# Side-chain replacements in a nanobody designed against a DUF1844 protein

The target is a DUF1844 domain-containing protein from a Candidatus Bathyarchaeota archaeon.

Target sequence: MSDPSGQPVELLQLDIEEILQFFISVTSTKSVLYLGANLTADQEPNKDLEKARISIDTTRMLVETLKPLISKEEAKQLNEVVSNLQLAYVKEAD

Starting nanobody (the binder), numbered sequentially along the chain: QVQLVESGGGLVQAEGSLRLSCLVSGDLPFVYLLGWYRQAPGKQREFVARITHLGITSYADSVRGRFTISKDNSKKTLYLQMGSLQPEDTAVYYCRLIKGGSYWGQGTQVTVSS

Computed backbone of the complex, before any changes:
Amino acid sequence: MSDPSGQPVELLQLDIEEILQFFISVTSTKSVLYLGANLTADQEPNKDLEKARISIDTTRMLVETLKPLISKEEAKQLNEVVSNLQLAYVKEAD
Amino acid sequence: QVQLVESGGGLVQAEGSLRLSCLVSGDLPFVYLLGWYRQAPGKQREFVARITHLGITSYADSVRGRFTISKDNSKKTLYLQMGSLQPEDTAVYYCRLIKGGSYWGQGTQVTVSS
Repeated sequence: MSDPSGQPVELLQLDIEEILQFFISVTSTKSVLYLGANLTADQEPNKDLEKARISIDTTRMLVETLKPLISKEEAKQLNEVVSNLQLAYVKEAD
Repeated sequence: QVQLVESGGGLVQAEGSLRLSCLVSGDLPFVYLLGWYRQAPGKQREFVARITHLGITSYADSVRGRFTISKDNSKKTLYLQMGSLQPEDTAVYYCRLIKGGSYWGQGTQVTVSS
């Protein structure tokens, strides 16, 4: 069920940098799940390598878009996240 | 449903230190951003520091190297360790949670005297 009013809510209250940060957090987490990880011990795996690739590529593009707006230290952290996801994908795809 | 309560503000001399805390009560999802913003009298609210649920940190240039953001997941508490405080750091400091939209705490006053 969508919002009965149809109005854009909460996300529109964010500045673009905050939106990018939040979506990077979402897509990187989805990437881990599609690679077969669980967030909790009793969660069933949702491994799907095609969706993993899509979410990892999306995360990379969002990070590249964000880089001009953030410090070198933050960019390094985000590059490491992307690199770790890409390595994990290669290991699962083999 | 989510409440944010800041504490740890106060009066401190220049070059001093303070540690702010923000307790998150209610539903905290797995994916979120937590952060600190501040507002000095007559100024707009400005970003200070942010930490993601993954531990990725960001800092405003004005505080980089002097402030450290951290969190304790078991206590659902966000921290801001403020060192080398200057009068320009005087402001009301607000905790913010982003989990789609955003939530704000009530703020805690930090006053740095020369």

Every structure and effect on binding described here is a computational prediction, not a measurement.

## 1. I56V

The binder's I56, in CDR2, rests against Q77 and L78 on a target helix. Shortening it to valine is computed to be favorable, and this variant becomes the parent sequence.

V56 keeps the same partners, while the binder's T57 and R64 gain hydrogen bonds to target Q77 and S71, respectively. The smaller side chain may let this part of the nanobody settle closer.

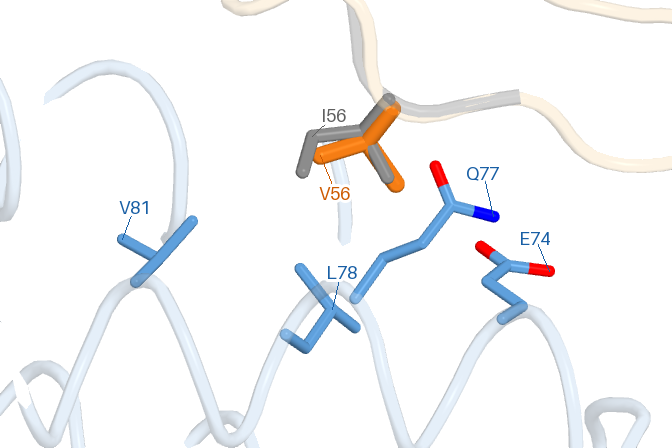
I56V beside target E74, Q77, L78 and V81, with the old side chain gray, the new one orange and target residues blue. Only one of the repeated predictions is pictured each time, with dashes for its possible hydrogen bonds; only those that persist from model to model count as bonds in the text.

## 2. R50H, I98V and S102D

In CDR2, R50 forms a salt bridge with target E17. In CDR3, I98 contacts target L14, E18 and F22, and S102 shares a backbone hydrogen bond with target V9. The variant is expected to be a much weaker binder, so the parent stays.

No reliable bound arrangement emerges. Removing a positive charge and adding a negative one near several glutamates could be costly, but the replacements cannot be judged separately.

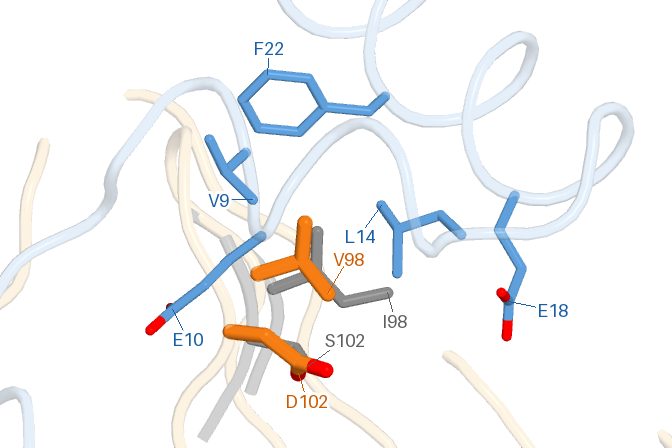
I98V and S102D with target V9, E10, L14, E18 and F22.

## 3. G101Y

G101 of CDR3 only grazes target P8, V9 and L11. Tyrosine here is computed to be unfavorable and is not kept.

The ring reaches target E10, while the binder's V31 loses contact with target F22. Glycine can adopt backbone shapes that other residues resist, and the loop may depend on that freedom.

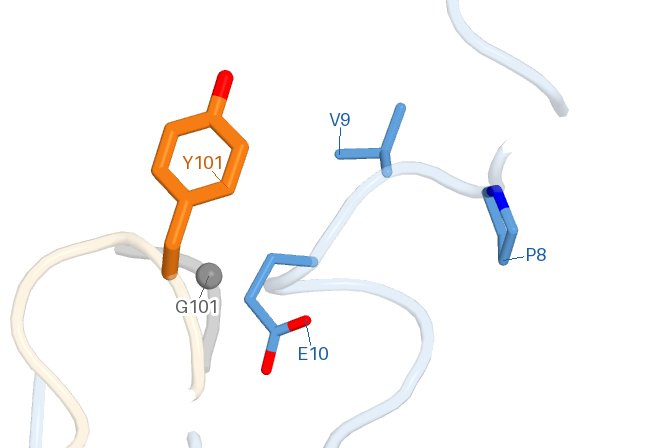
G101Y near target P8, V9 and E10.

## 4. R50K

This replacement keeps a positive charge where the binder's R50 pairs with target E17. The variant is expected to bind more weakly than the parent and is dropped.

K50 makes only glancing contact with target E17, Q21 and E74, although the binder's T52 now meets Q21. Charge alone seems insufficient: arginine's longer reach and broad, hydrogen-bonding tip probably matter.

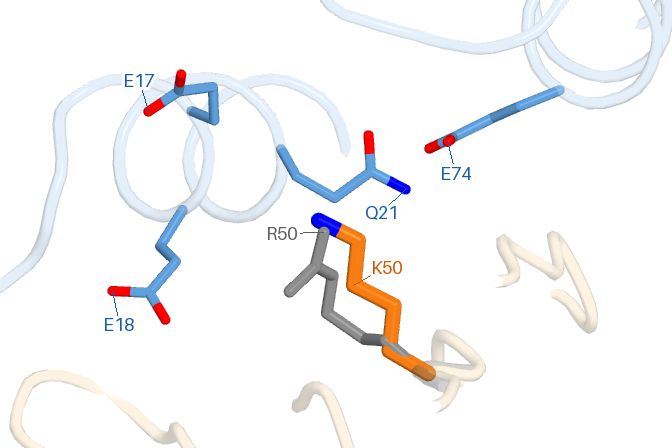
R50K among target E17, E18, Q21 and E74.

## 5. T52V

T52 in CDR2 just brushes target S25, and valine exchanges its hydroxyl for a methyl group. The change is computed to be strongly unfavorable, leaving the parent as it is.

The nanobody can no longer be placed on the target with confidence. So faint a contact does not explain this, though the hydroxyl might help hold CDR2 in shape.

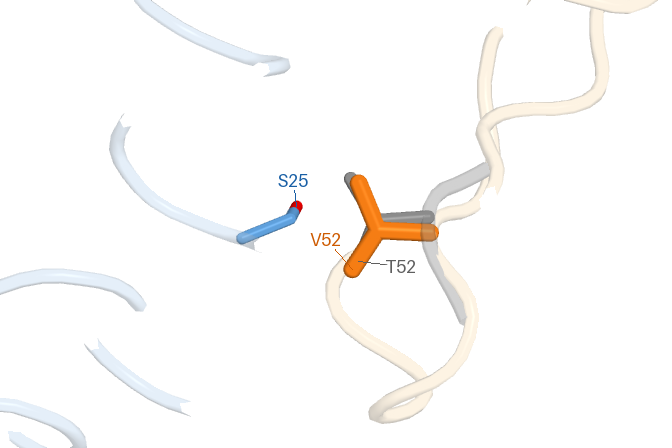
T52V and target S25.

## 6. S102V

The binder's S102 bonds to target V9, backbone to backbone. With valine, predicted binding is essentially unchanged, and the parent keeps serine.

The backbone bond survives, as it needs no particular side chain, and V102 adds contacts with target V9 and L14. Elsewhere, the binder's R50 gains a salt bridge to target E18, and V31 loses target F22. Extra contacts need not bring a net benefit.

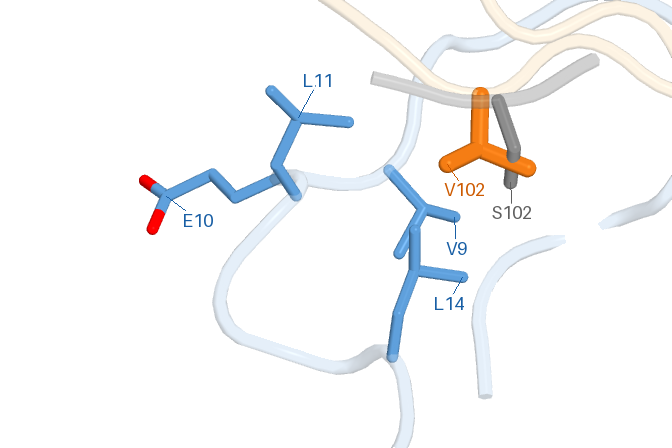
S102V beside target V9, E10, L11 and L14.

## 7. Y103E

Y103 of CDR3 lies against G6 and P8 near the target's N-terminus. Glutamate is computed to be roughly neutral and is not carried forward.

E103 finds no lasting partner on the target, which suggests that the tyrosine's contacts contribute little.

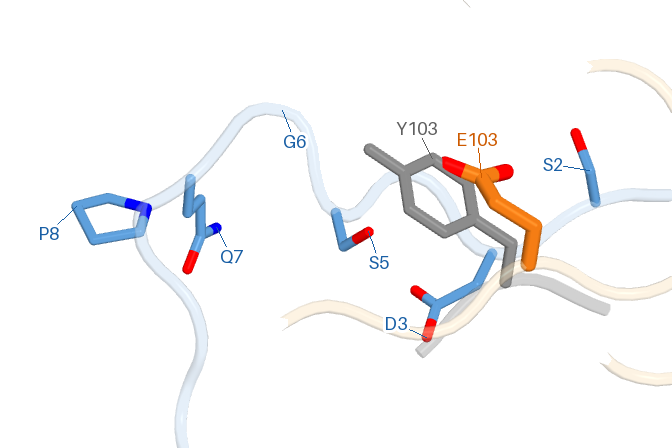
Y103E with target S2, D3, S5, G6, Q7 and P8.

## 8. L33R, R50K and H53Q

L33 in CDR1 contacts target Q21 and F22. In CDR2, R50 pairs with target E17, while H53 leans on target S25 and hydrogen-bonds to T29. A far weaker binder is expected from this combination, which is discarded.

The complex has no dependable predicted arrangement. R50K was already unfavorable alone, and a charged arginine beside target F22 could add to the cost, but each replacement's share is unknown.

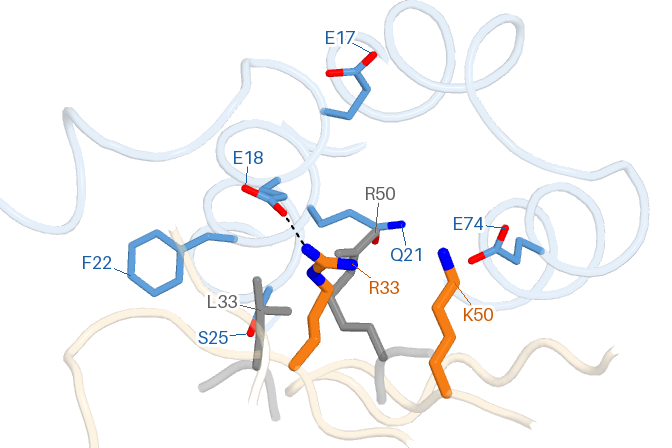
L33R and R50K with target E17, E18, Q21, F22, S25 and E74.

## 9. L33F

Here an aromatic ring replaces the binder leucine that faces target Q21 and F22. The computed effect is unfavorable, so L33 remains.

F33 meets the same residues, and the binder's G100 gains a backbone hydrogen bond with target L11. These contacts do not account for the decline; the rigid ring may simply fit less well.

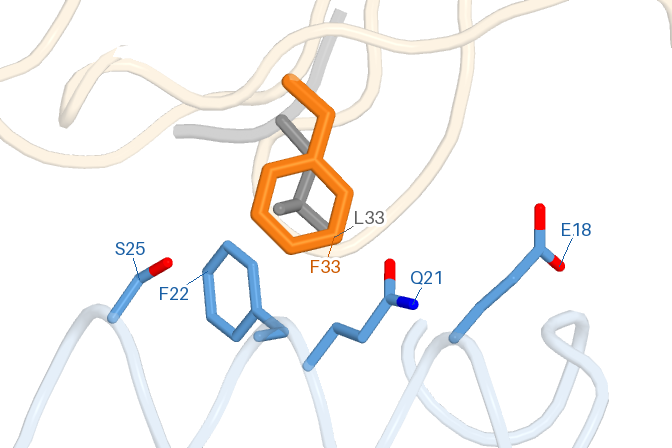
L33F facing target E18, Q21, F22 and S25.

## 10. G55Q, T57P and G100S

In CDR2, G55 skims target Q77, and T57 hydrogen-bonds to it through both backbone and side chain. G100 in CDR3 lightly meets target V9, L11, L14 and F22. Together the replacements are computed to be highly unfavorable, and none is kept.

No credible docking is found. Proline has neither threonine's hydroxyl nor a backbone NH, but losing either glycine could also disturb a loop.

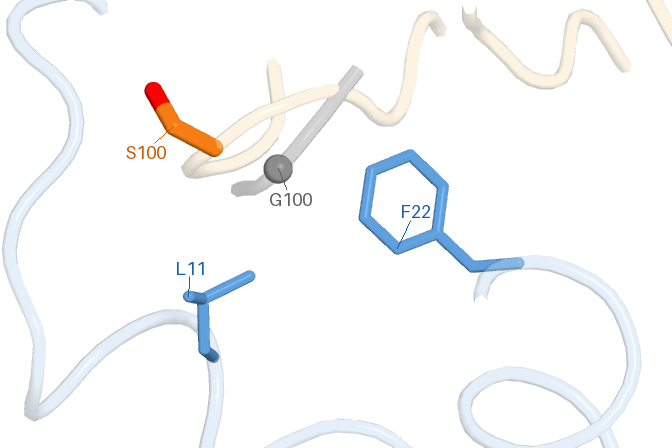
G100S near target L11 and F22.

## 11. V31I, G100P and S102A

V31 of CDR1 sits against F22, S25, V26 and T29 along a target helix. The binder's G100 has only faint contacts, and S102 has its backbone bond to target V9. This variant is expected to bind much more weakly, and the parent is retained.

Its position on the target is unresolved. Crowding at position 31 or a stiffened CDR3 could each be responsible.

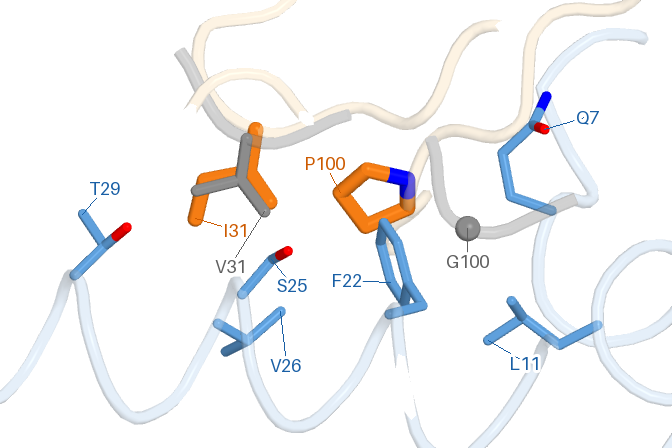
V31I and G100P with target Q7, L11, F22, S25, V26 and T29.

## 12. R96Y

R96 in CDR3 forms a salt bridge with target E18. Replacing it with tyrosine is computed to be unfavorable, so arginine stays.

Y96 lies against E18 and hydrogen-bonds to it. The binder's R50 gains a salt bridge to that glutamate, while V31 loses target F22. A neutral hydrogen bond appears to be a poor substitute for the charge pair at position 96.

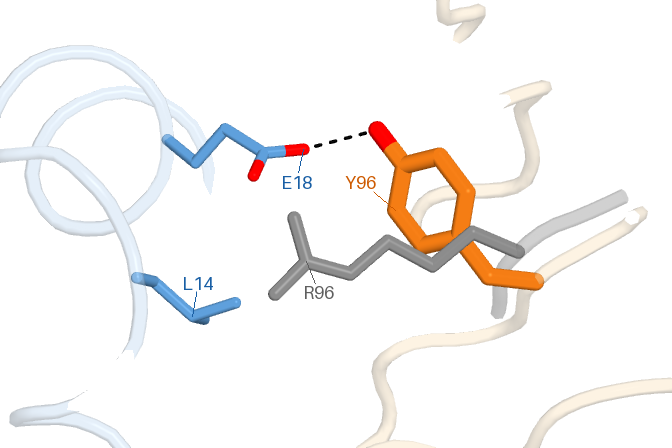
R96Y beside target L14 and E18.

## 13. S58Y

S58 of CDR2 hydrogen-bonds to target E74. The tyrosine variant is expected to be a stronger binder and becomes the new parent sequence.

Y58 spreads across target Q21, L66, I70 and E74, probably covering nonpolar surface that serine cannot reach. E74 gains other binder partners, a backbone hydrogen bond from Y59 and a salt bridge from framework R64, and the binder's R50 pairs with target E18. V31 loses target F22 here too, so that loss is a poor explanation for the earlier declines.

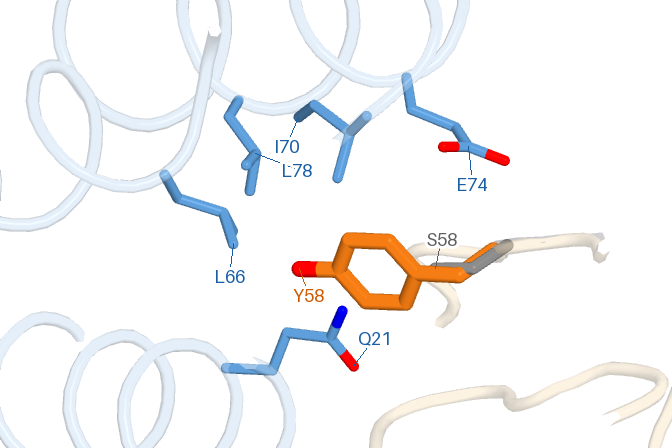
S58Y among target Q21, L66, I70, E74 and L78.

## 14. H53I

The binder's H53 rests on target S25 and hydrogen-bonds to T29. Isoleucine is computed to be very unfavorable and is rejected.

I53 hardly reaches either residue. The binder's Y58 also loses target L66, and I98 loses target E18, although R50 gains contact there. These hydroxyl-bearing target residues seem to need a polar partner, which isoleucine cannot be.

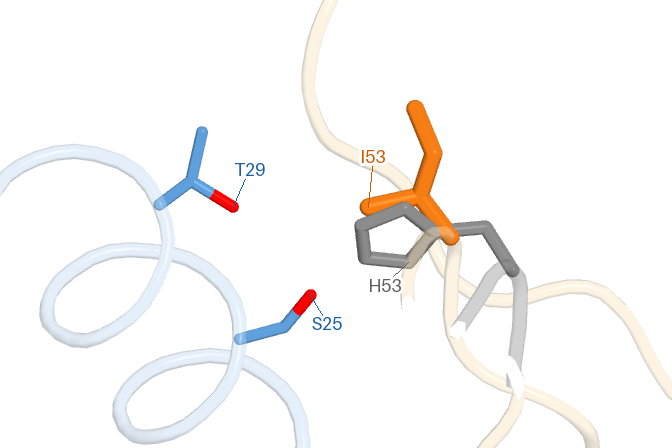
H53I opposite target S25 and T29.

## 15. G55L

G55 in CDR2 makes only slight contact with target Q77. With leucine, the nanobody is expected to be a weaker binder, so the parent is unchanged.

L55 engages Q77 no better, and the binder's R64 loses its hydrogen bond to target S71. A large side chain here may strain the loop while covering little target surface.

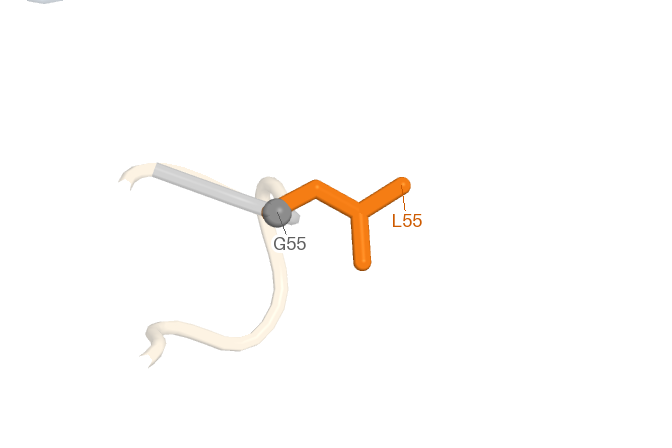
G55L, with no target residue near enough to be drawn.

## 16. F30I, H53N and I98F

F30 of CDR1 contacts target T29 and L39. The binder's H53 engages target S25 and T29, and I98 meets target L14, E18 and F22. The combination is computed to be favorable, and all three replacements enter the parent sequence.

I30 keeps only L39, N53 hydrogen-bonds to S25, and F98 covers target E10, L11, L14 and F22. The binder's V31 regains F22, L33 trades target Q21 for E18, and R50 also lies against E18. An aromatic ring plausibly suits the leucine and phenylalanine patch, and asparagine keeps position 53 polar, but no replacement can be credited individually.

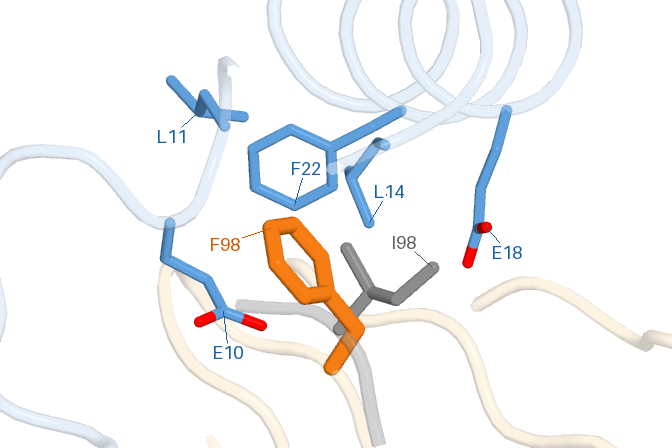
I98F with target E10, L11, L14, E18 and F22.

## 17. R96Y

In the updated parent, the binder's R96 still pairs with target E18. Tyrosine is again expected to give a weaker binder and is not adopted.

This time Y96 merely grazes target L14. The binder's L33 loses E18, and L54 loses target S28. In both backgrounds the decline accompanies removal of the salt bridge, supporting a role for the charge.

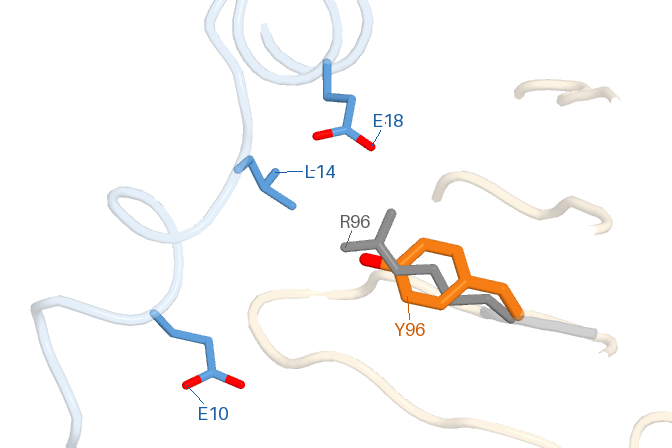
R96Y near target E10, L14 and E18.

## 18. L54P, K99G and S102M

L54 in CDR2 lies against target S25 and S28. In CDR3, K99 has no persistent target partner, and S102 now hydrogen-bonds to target E10. This set is computed to be unfavorable, so the parent stands.

P54 retains just a faint contact with S25, G99 stays clear of the target, and M102 only brushes target E10, Q13 and L14. The binder's N53 loses its bond to S25, while L33 regains target Q21. A distorted CDR2 or the missing serine hydroxyl could explain the result.

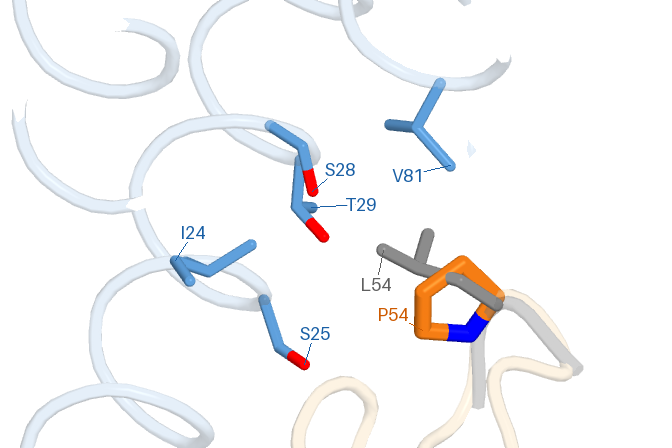
L54P with target I24, S25, S28, T29 and V81.

## The final design and what the target favors

Variant 16 is the best overall, carrying F30I, H53N, I56V, S58Y and I98F. It is expected to be a much stronger binder than the starting nanobody, and its interface is predicted with confidence.

Final sequence: QVQLVESGGGLVQAEGSLRLSCLVSGDLPIVYLLGWYRQAPGKQREFVARITNLGVTYYADSVRGRFTISKDNSKKTLYLQMGSLQPEDTAVYYCRLFKGGSYWGQGTQVTVSS

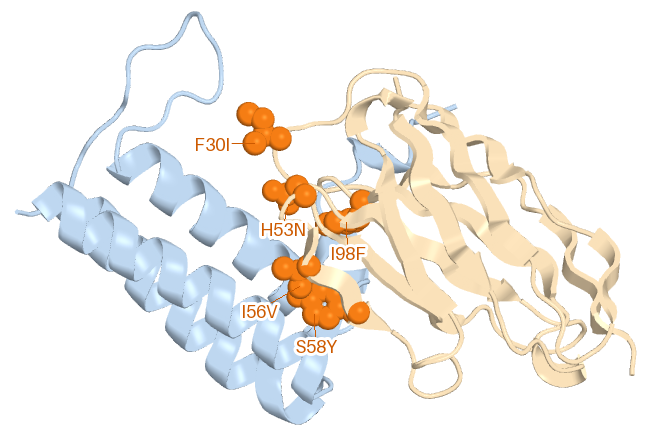
The final complex, with the target pale blue, the binder pale orange and side chains that differ from the start as orange spheres.

The predictions favor arginines at binder positions 50 and 96, both paired with target E18 in the final design. They also favor nonpolar side chains of suitable size: tyrosine at 58 over target L66 and I70, compact valine at 56 against target Q77 and L78, and leucine at 33 beside target F22. V31, L54, I30 and F98 extend the binder's nonpolar contacts, though none was tested alone.

Polar target residues appear to want polar partners: asparagine or histidine at binder position 53 by S25, T57 at Q77, and R64 and the Y59 backbone at E74. Positions 102 and 103 look more tolerant, at least in the earlier parent.

The predictions argue against lysine at 50, tyrosine at 96, phenylalanine at 33, and bulky replacements for G55 or G101. Above all, they disfavor trading the polar side chains at 52 and 53 for branched hydrocarbons, the costliest single replacements tried.